The target is a glutaredoxin, a small redox protein, from Bacillota. Its site combines a loop near the N-terminus, the helix that follows and a neighbouring strand.

Target sequence: MQFIYYPRCSTCLKALKKLKEQGLDVELRDIVQQTPSQEELLHWIQQNGQGIKPFFNTSGKLYREMNLKEKVKDMSEQEAALLLSQNGMLIKRPILVDDQNIYIGYQKEIYEK

Starting nanobody (VHH) sequence: EVQLVESGGGLVQAGGSLRLFCAASGFTFDPYYDSWLRQAPGKRREWVALIFTDGLTVYADSVKDRFTISRDNAKNTVSLQMNSLKPEDTAIYFCARVLLPEGGDGDDGELYWGQGTQVTVSS

Structure prediction before any mutation:
């Protein structure tokens, strides 16, 4: 099980602490230093089945600077996966993922058991 | 001025042990967590171990059960006990500290780094 996060992100750090308090073992992955590949992101977008928008850090500075609010409406999964793989700060975090599950963002039912 | 200074690196035989220290000075706020990272030649920097203010720890799979991170609040130091060392543990080891402002949300964490200390494990 991987936990993909940004070290300065307060939500990510709180989530990590919650997982550890539950006794869960996770492998840490820095979303900037080890940005997910296009192939990984495309797989996760398809596996999650809720379109591309959940994978974007819509509150982030880079998202606003690139004017992505309108562009995302017409973007394909392939285009989104490529863009996200090139810009780790655009990716919604934290991400908790294993062979069978992917959880995007902070989800209480996952982190606050 | 805030400062993190690593020490304790060196040359050690495979199967041996080494203890790293990180001295913190000038900080006026408690850390949210402290961590050790490492960077092998030609590789990206990777996480090794992390310790929260309350003592909870997280380890990378590659070092789990071999390395122990600990904090001595009285001395304001963080240490990394490294046992059963392997040649693939050869790297520059860095201490890092994250401060998280009270009520912080978003990317409000402050990240500080030490200069690093070299660990070399010979076969």

Residues are numbered sequentially along each chain, not by an antibody scheme. All structures and binding outcomes here come from computation, not from experiment. Each step mutates the template, meaning the best design so far, and is judged against it.

## Step 1: position 107

Problem: What does D107->E, a longer acid in the binder's CDR3, do?

Solution: Predicted binding is reduced. D107 rests against target Y6 and forms a salt bridge with target R93, whereas the variant cannot be placed reliably. The extra length may spoil that fit in this template.

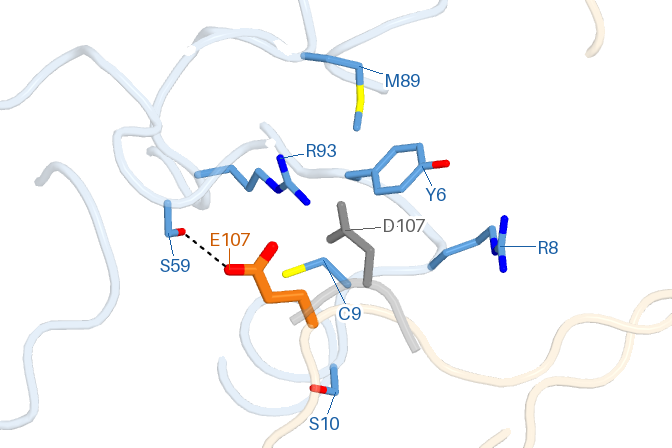
D107->E, with the old side chain gray, the new one orange and target residues, including Y6, R8 and R93, blue. Dashes in these pictures mark polar contacts in a single prediction; a bond that most other predictions lack is treated as absent in the text.

## Step 2: position 99

Problem: How does L99->V in CDR3 fare?

Solution: Predicted binding is improved, and V99 enters the template. Neither side chain keeps steady contact with the target, so the effect is probably indirect, perhaps through loop shape. Binder F52 gains contact with target L13, and binder D108 a hydrogen bond to target S10. Meanwhile binder Y32 leaves L13, and binder R44 and G106 give up hydrogen bonds.

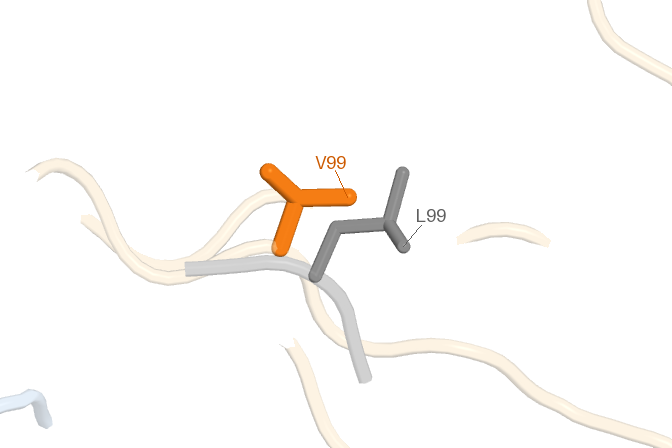
L99->V, with no target residue near enough to draw.

## Step 3: position 107

Problem: With V99 in place, what does D107->E do?

Solution: Predicted binding is essentially unchanged. E107 gives up target Y6 and R93 and only grazes R8 and S10. Its neighbour D108 takes over both the packing and the salt bridge, which may compensate.

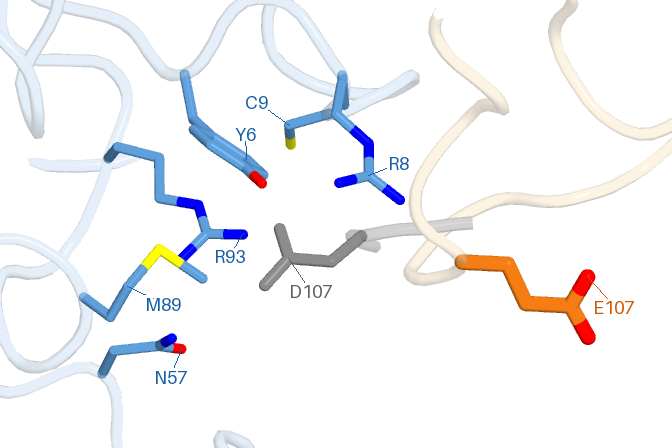
D107->E near target Y6, R8 and R93.

## Step 4: position 107

Problem: What if D107->K reverses the charge?

Solution: Predicted binding stays about the same. Lysine also just brushes target R8 and S10, and binder D108 again picks up target Y6 and R93. This loop apparently can supply its acid from either position.

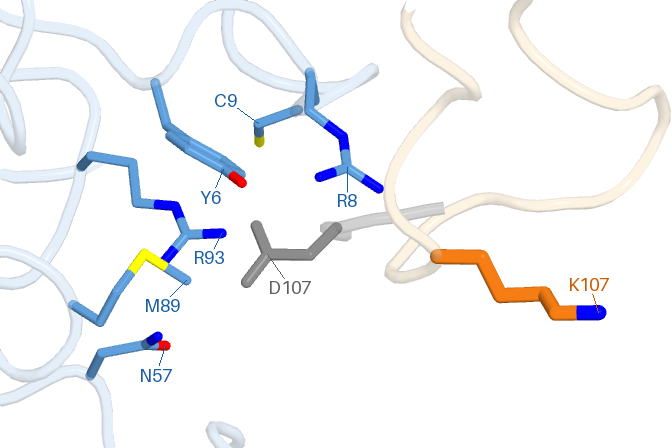
D107->K near target Y6, R8 and R93.

## Step 5: positions 98, 106 and 110

Problem: What follows from combining V98->I, G106->Y and E110->S in CDR3?

Solution: Predicted binding is greatly reduced. In the template, V98 skims target P7 and R8, G106 makes a backbone hydrogen bond with target S10, and E110 has no lasting contact. The variant has no dependable placement, and this step cannot assign blame to any one mutation.

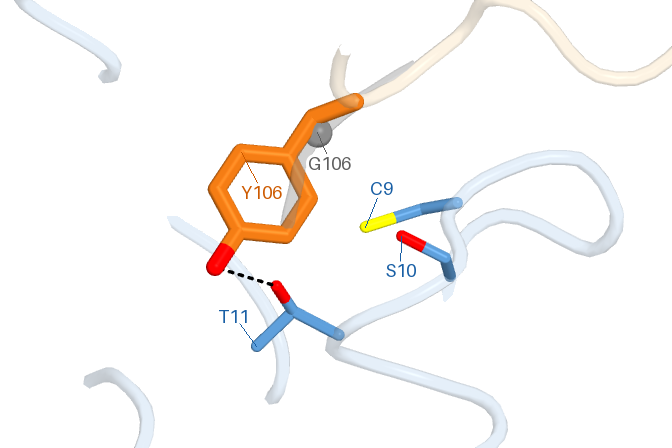
G106->Y near target C9, S10 and T11.

## Step 6: positions 56, 101 and 111

Problem: How does L56->W in CDR2 fare alongside P101->H and L111->Y in CDR3?

Solution: The combination sharply reduces predicted binding. Binder L56 and L111 lie against target K17 and R8 respectively, and P101 lightly touches target S10. With the mutations, the binding geometry becomes uncertain. Larger rings may crowd the interface, or losing proline may loosen the loop, but these effects cannot be separated.

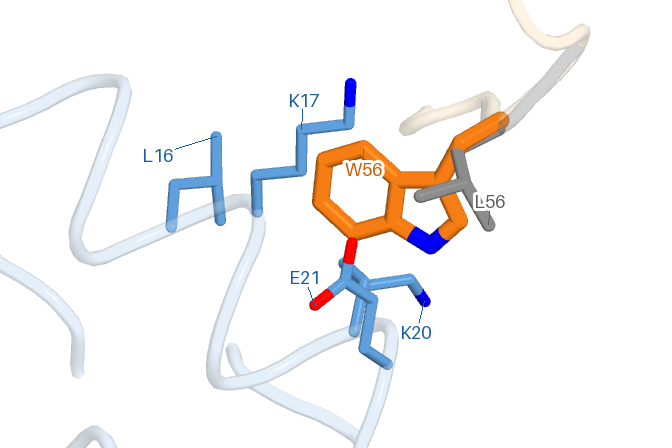
L56->W, laid onto the template's pose, near target L16, K17, K20 and E21.

## Step 7: position 106

Problem: What does G106->Y do alone?

Solution: Predicted binding is effectively unchanged. The hydrogen bond to target S10 joins backbone to backbone, and tyrosine keeps it. This mutation by itself therefore does not account for step 5.

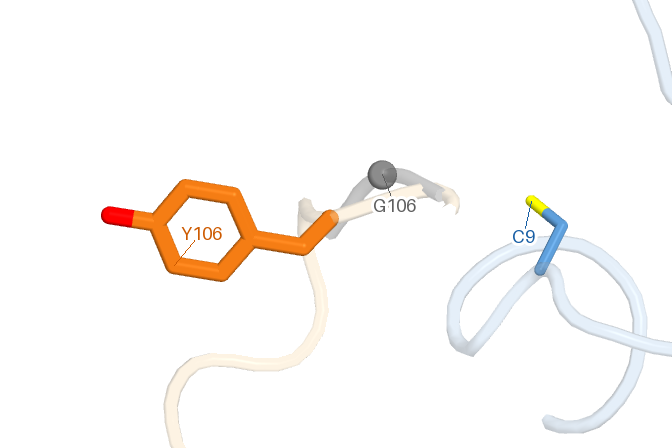
G106->Y near target C9.

## Step 8: position 106

Problem: What about an acid there, G106->D?

Solution: Predicted binding remains about level. D106 keeps the backbone bond to target S10 and adds packing and a hydrogen bond with target T11. Binder D108, however, loses its hydrogen bonds to target R8 and S10, so gains and losses may cancel.

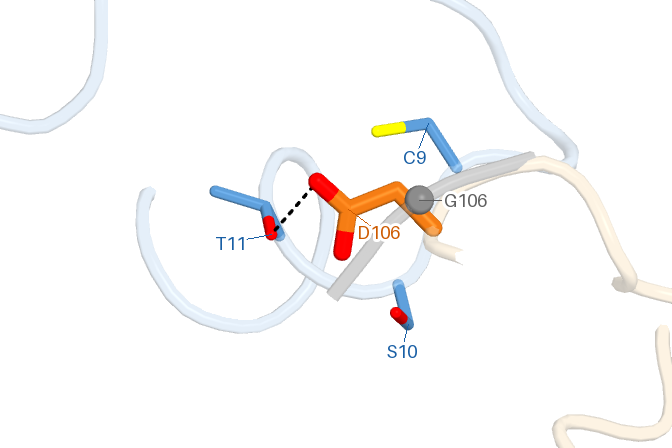
G106->D near target C9, S10 and T11.

## Step 9: positions 57, 107 and 111

Problem: What happens when T57->A in CDR2 joins D107->L and L111->I in CDR3?

Solution: Together they improve predicted binding, and all three are carried forward. A57, like threonine, hardly meets target K20, and I111 keeps leucine's contact with target R8. L107 gives up target Y6 and the R93 salt bridge, which is evidently dispensable here.

Elsewhere, binder V98 settles against target R8 and binder D108 against target Y6. Framework R44 bonds to the backbone of target Q33, while CDR3 loses some hydrogen bonds to R8 and S10. Better packing may outweigh those losses, but no single mutation can take the credit.

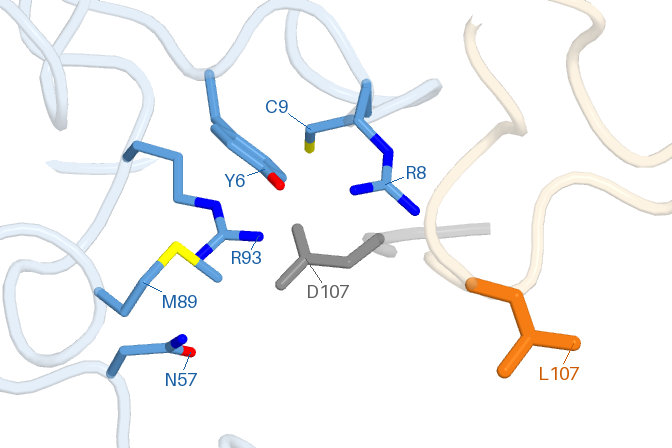
D107->L near target Y6, R8 and R93.

## Step 10: position 109

Problem: How does the template respond to G109->D in CDR3?

Solution: Predicted binding is severely reduced. G109 hydrogen-bonds through its backbone to target R8, and the variant finds no convincing pose. An acid might seem a good partner for arginine, but this close backbone approach probably depends on glycine's small size or flexibility.

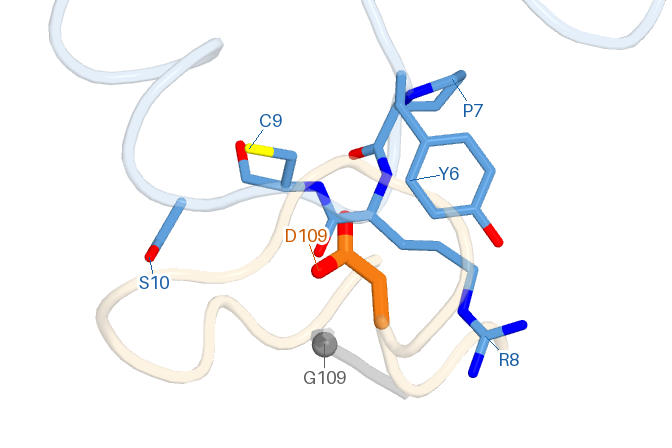
G109->D, laid onto the template's pose, near target Y6, P7 and R8.

## Step 11: position 31

Problem: What comes of P31->N in CDR1?

Solution: Predicted binding is improved, so the template takes N31. Neither residue holds on to the target. Binder F52 gains contact with target L16, while binder R44 and D108 let go of target Q33 and Y6. Removing proline's constraint may let nearby loops settle, though the contacts give no direct explanation.

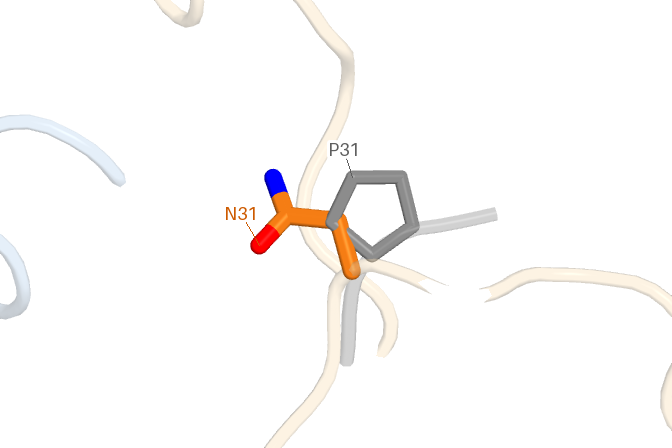
P31->N, with no target residue close enough to show.

## Step 12: position 110

Problem: What is the effect of the CDR3 charge swap E110->K?

Solution: Predicted binding is practically unchanged. E110 only skims target R8, and K110 makes no steady contact. Charge seems to matter little at this peripheral position.

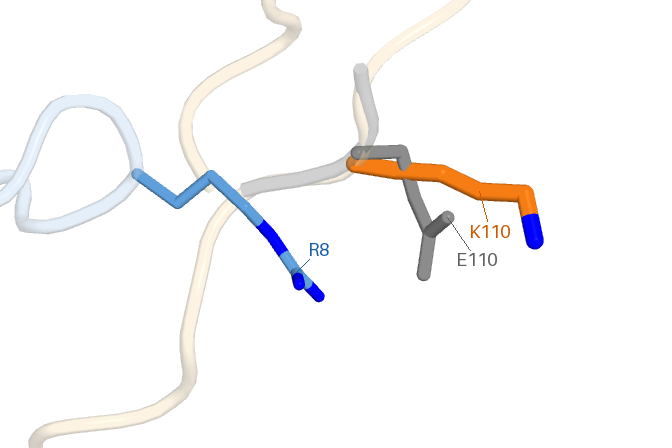
E110->K near target R8.

## Step 13: positions 50, 56 and 108

Problem: How do L50->F and L56->V in CDR2 fare with D108->G in CDR3?

Solution: They reduce predicted binding by a wide margin. In the template, L50 meets target L16, L56 lies along target K17 and K20, and D108 rests on target R8. The variant yields no trustworthy complex. Crowding at 50, shorter reach at 56 or a looser loop at 108 could each contribute.

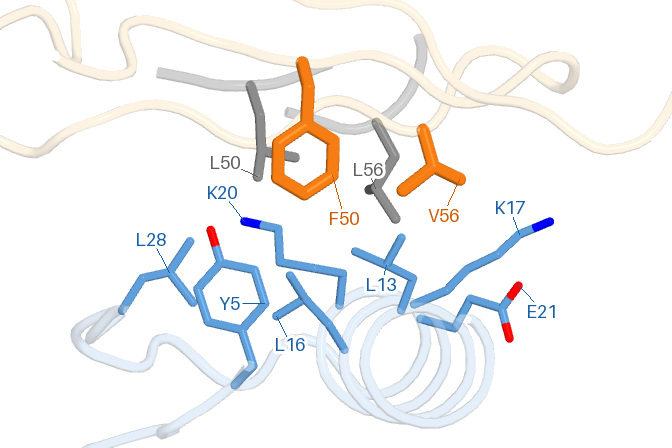
L50->F and L56->V near target L13, L16, K17 and K20.

## Step 14: position 109

Problem: What does G109->Q, an uncharged replacement, do?

Solution: Predicted binding is greatly reduced. Glycine's backbone bonds to target R8 give way to an uncertain pose. Since aspartate and glutamine fare alike, the likely cause is losing glycine rather than adding charge.

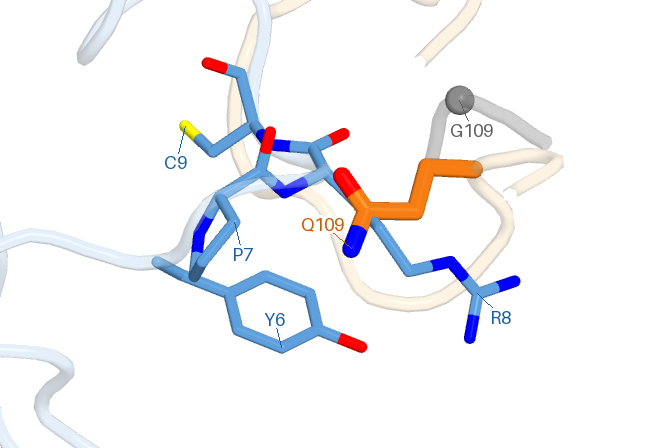
G109->Q, laid onto the template's pose, near target Y6, P7 and R8.

## Step 15: position 108

Problem: How does D108->R in CDR3 compare with the template?

Solution: It reduces predicted binding. D108 lies against target R8, whereas the new arginine meets target Y6 instead. A positive side chain is plausibly unwelcome near the target's own R8 and R93.

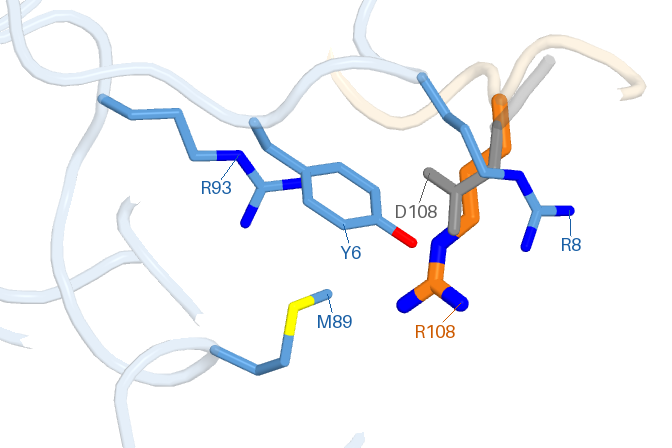
D108->R near target Y6, R8, M89 and R93.

## Step 16: position 57

Problem: What does lengthening a CDR2 side chain with A57->M do?

Solution: Predicted binding is reduced. Methionine, like alanine, scarcely reaches target K20, and binder D108 regains target Y6. These contacts do not explain the decline.

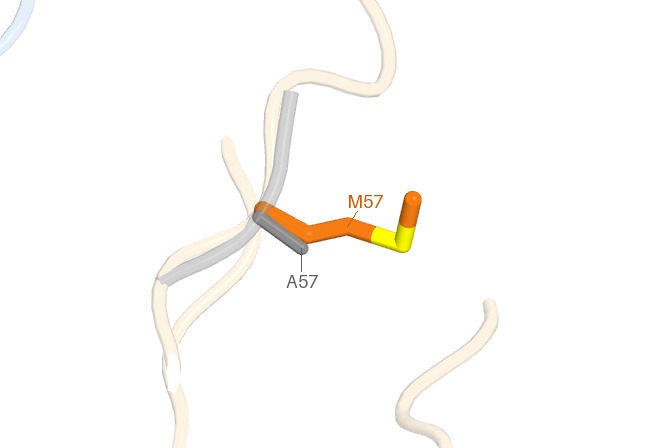
A57->M, with no target residue within drawing range.

## Step 17: position 52

Problem: What happens with F52->L in CDR2?

Solution: Predicted binding is strongly reduced. F52 spans target L13, L16 and K17, while leucine retains only K17. The broad ring probably covers this stretch of helix in a way leucine cannot. New contacts from binder P101 to target S10 and binder D108 to target Y6 do not make up the difference.

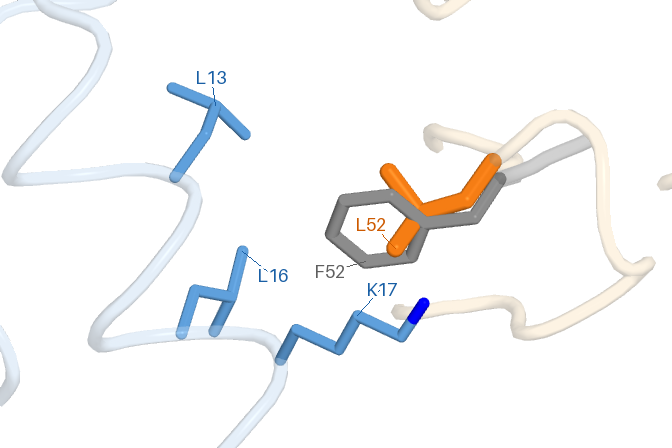
F52->L near target L13, L16 and K17.

## The resulting design

The best design is the template from step 11, carrying P31->N, T57->A, L99->V, D107->L and L111->I. Its predicted binding is greatly improved over the start, and its modelled interface is moderately confident.

Final sequence: EVQLVESGGGLVQAGGSLRLFCAASGFTFDNYYDSWLRQAPGKRREWVALIFTDGLAVYADSVKDRFTISRDNAKNTVSLQMNSLKPEDTAIYFCARVVLPEGGDGLDGEIYWGQGTQVTVSS

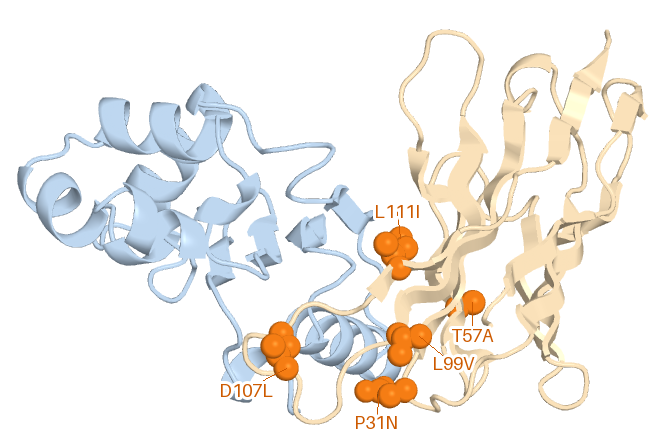
The whole final complex, with the target pale blue, the binder pale orange and side chains that differ from the start as orange spheres.

## What this target wants

The predictions favor a nonpolar cover for the target's helix. Its centre is an aromatic ring at binder 52, across target L13, L16 and K17. Around it, binder Y33 and L100 meet target L13, binder L50 meets target L16, and binder L56 lies along target K17 and K20. Binder W47 and V58 extend the cover to target L28, while binder D54 and K64 form salt bridges with target K17 and D25. Of these positions, only 52 is tested alone.

At the target's loop, the predictions favor glycine at binder 109 for backbone bonding to target R8, with binder V98 and D108 against that same arginine. Positions 106 and 110 tolerate the single replacements tried, as does 107 once V99 is present. Binder V99 and N31 are favored without steady target contact, presumably for shaping the loops.

The changes to avoid are a side chain at 109, leucine in place of the ring at 52, arginine at 108 and methionine at 57.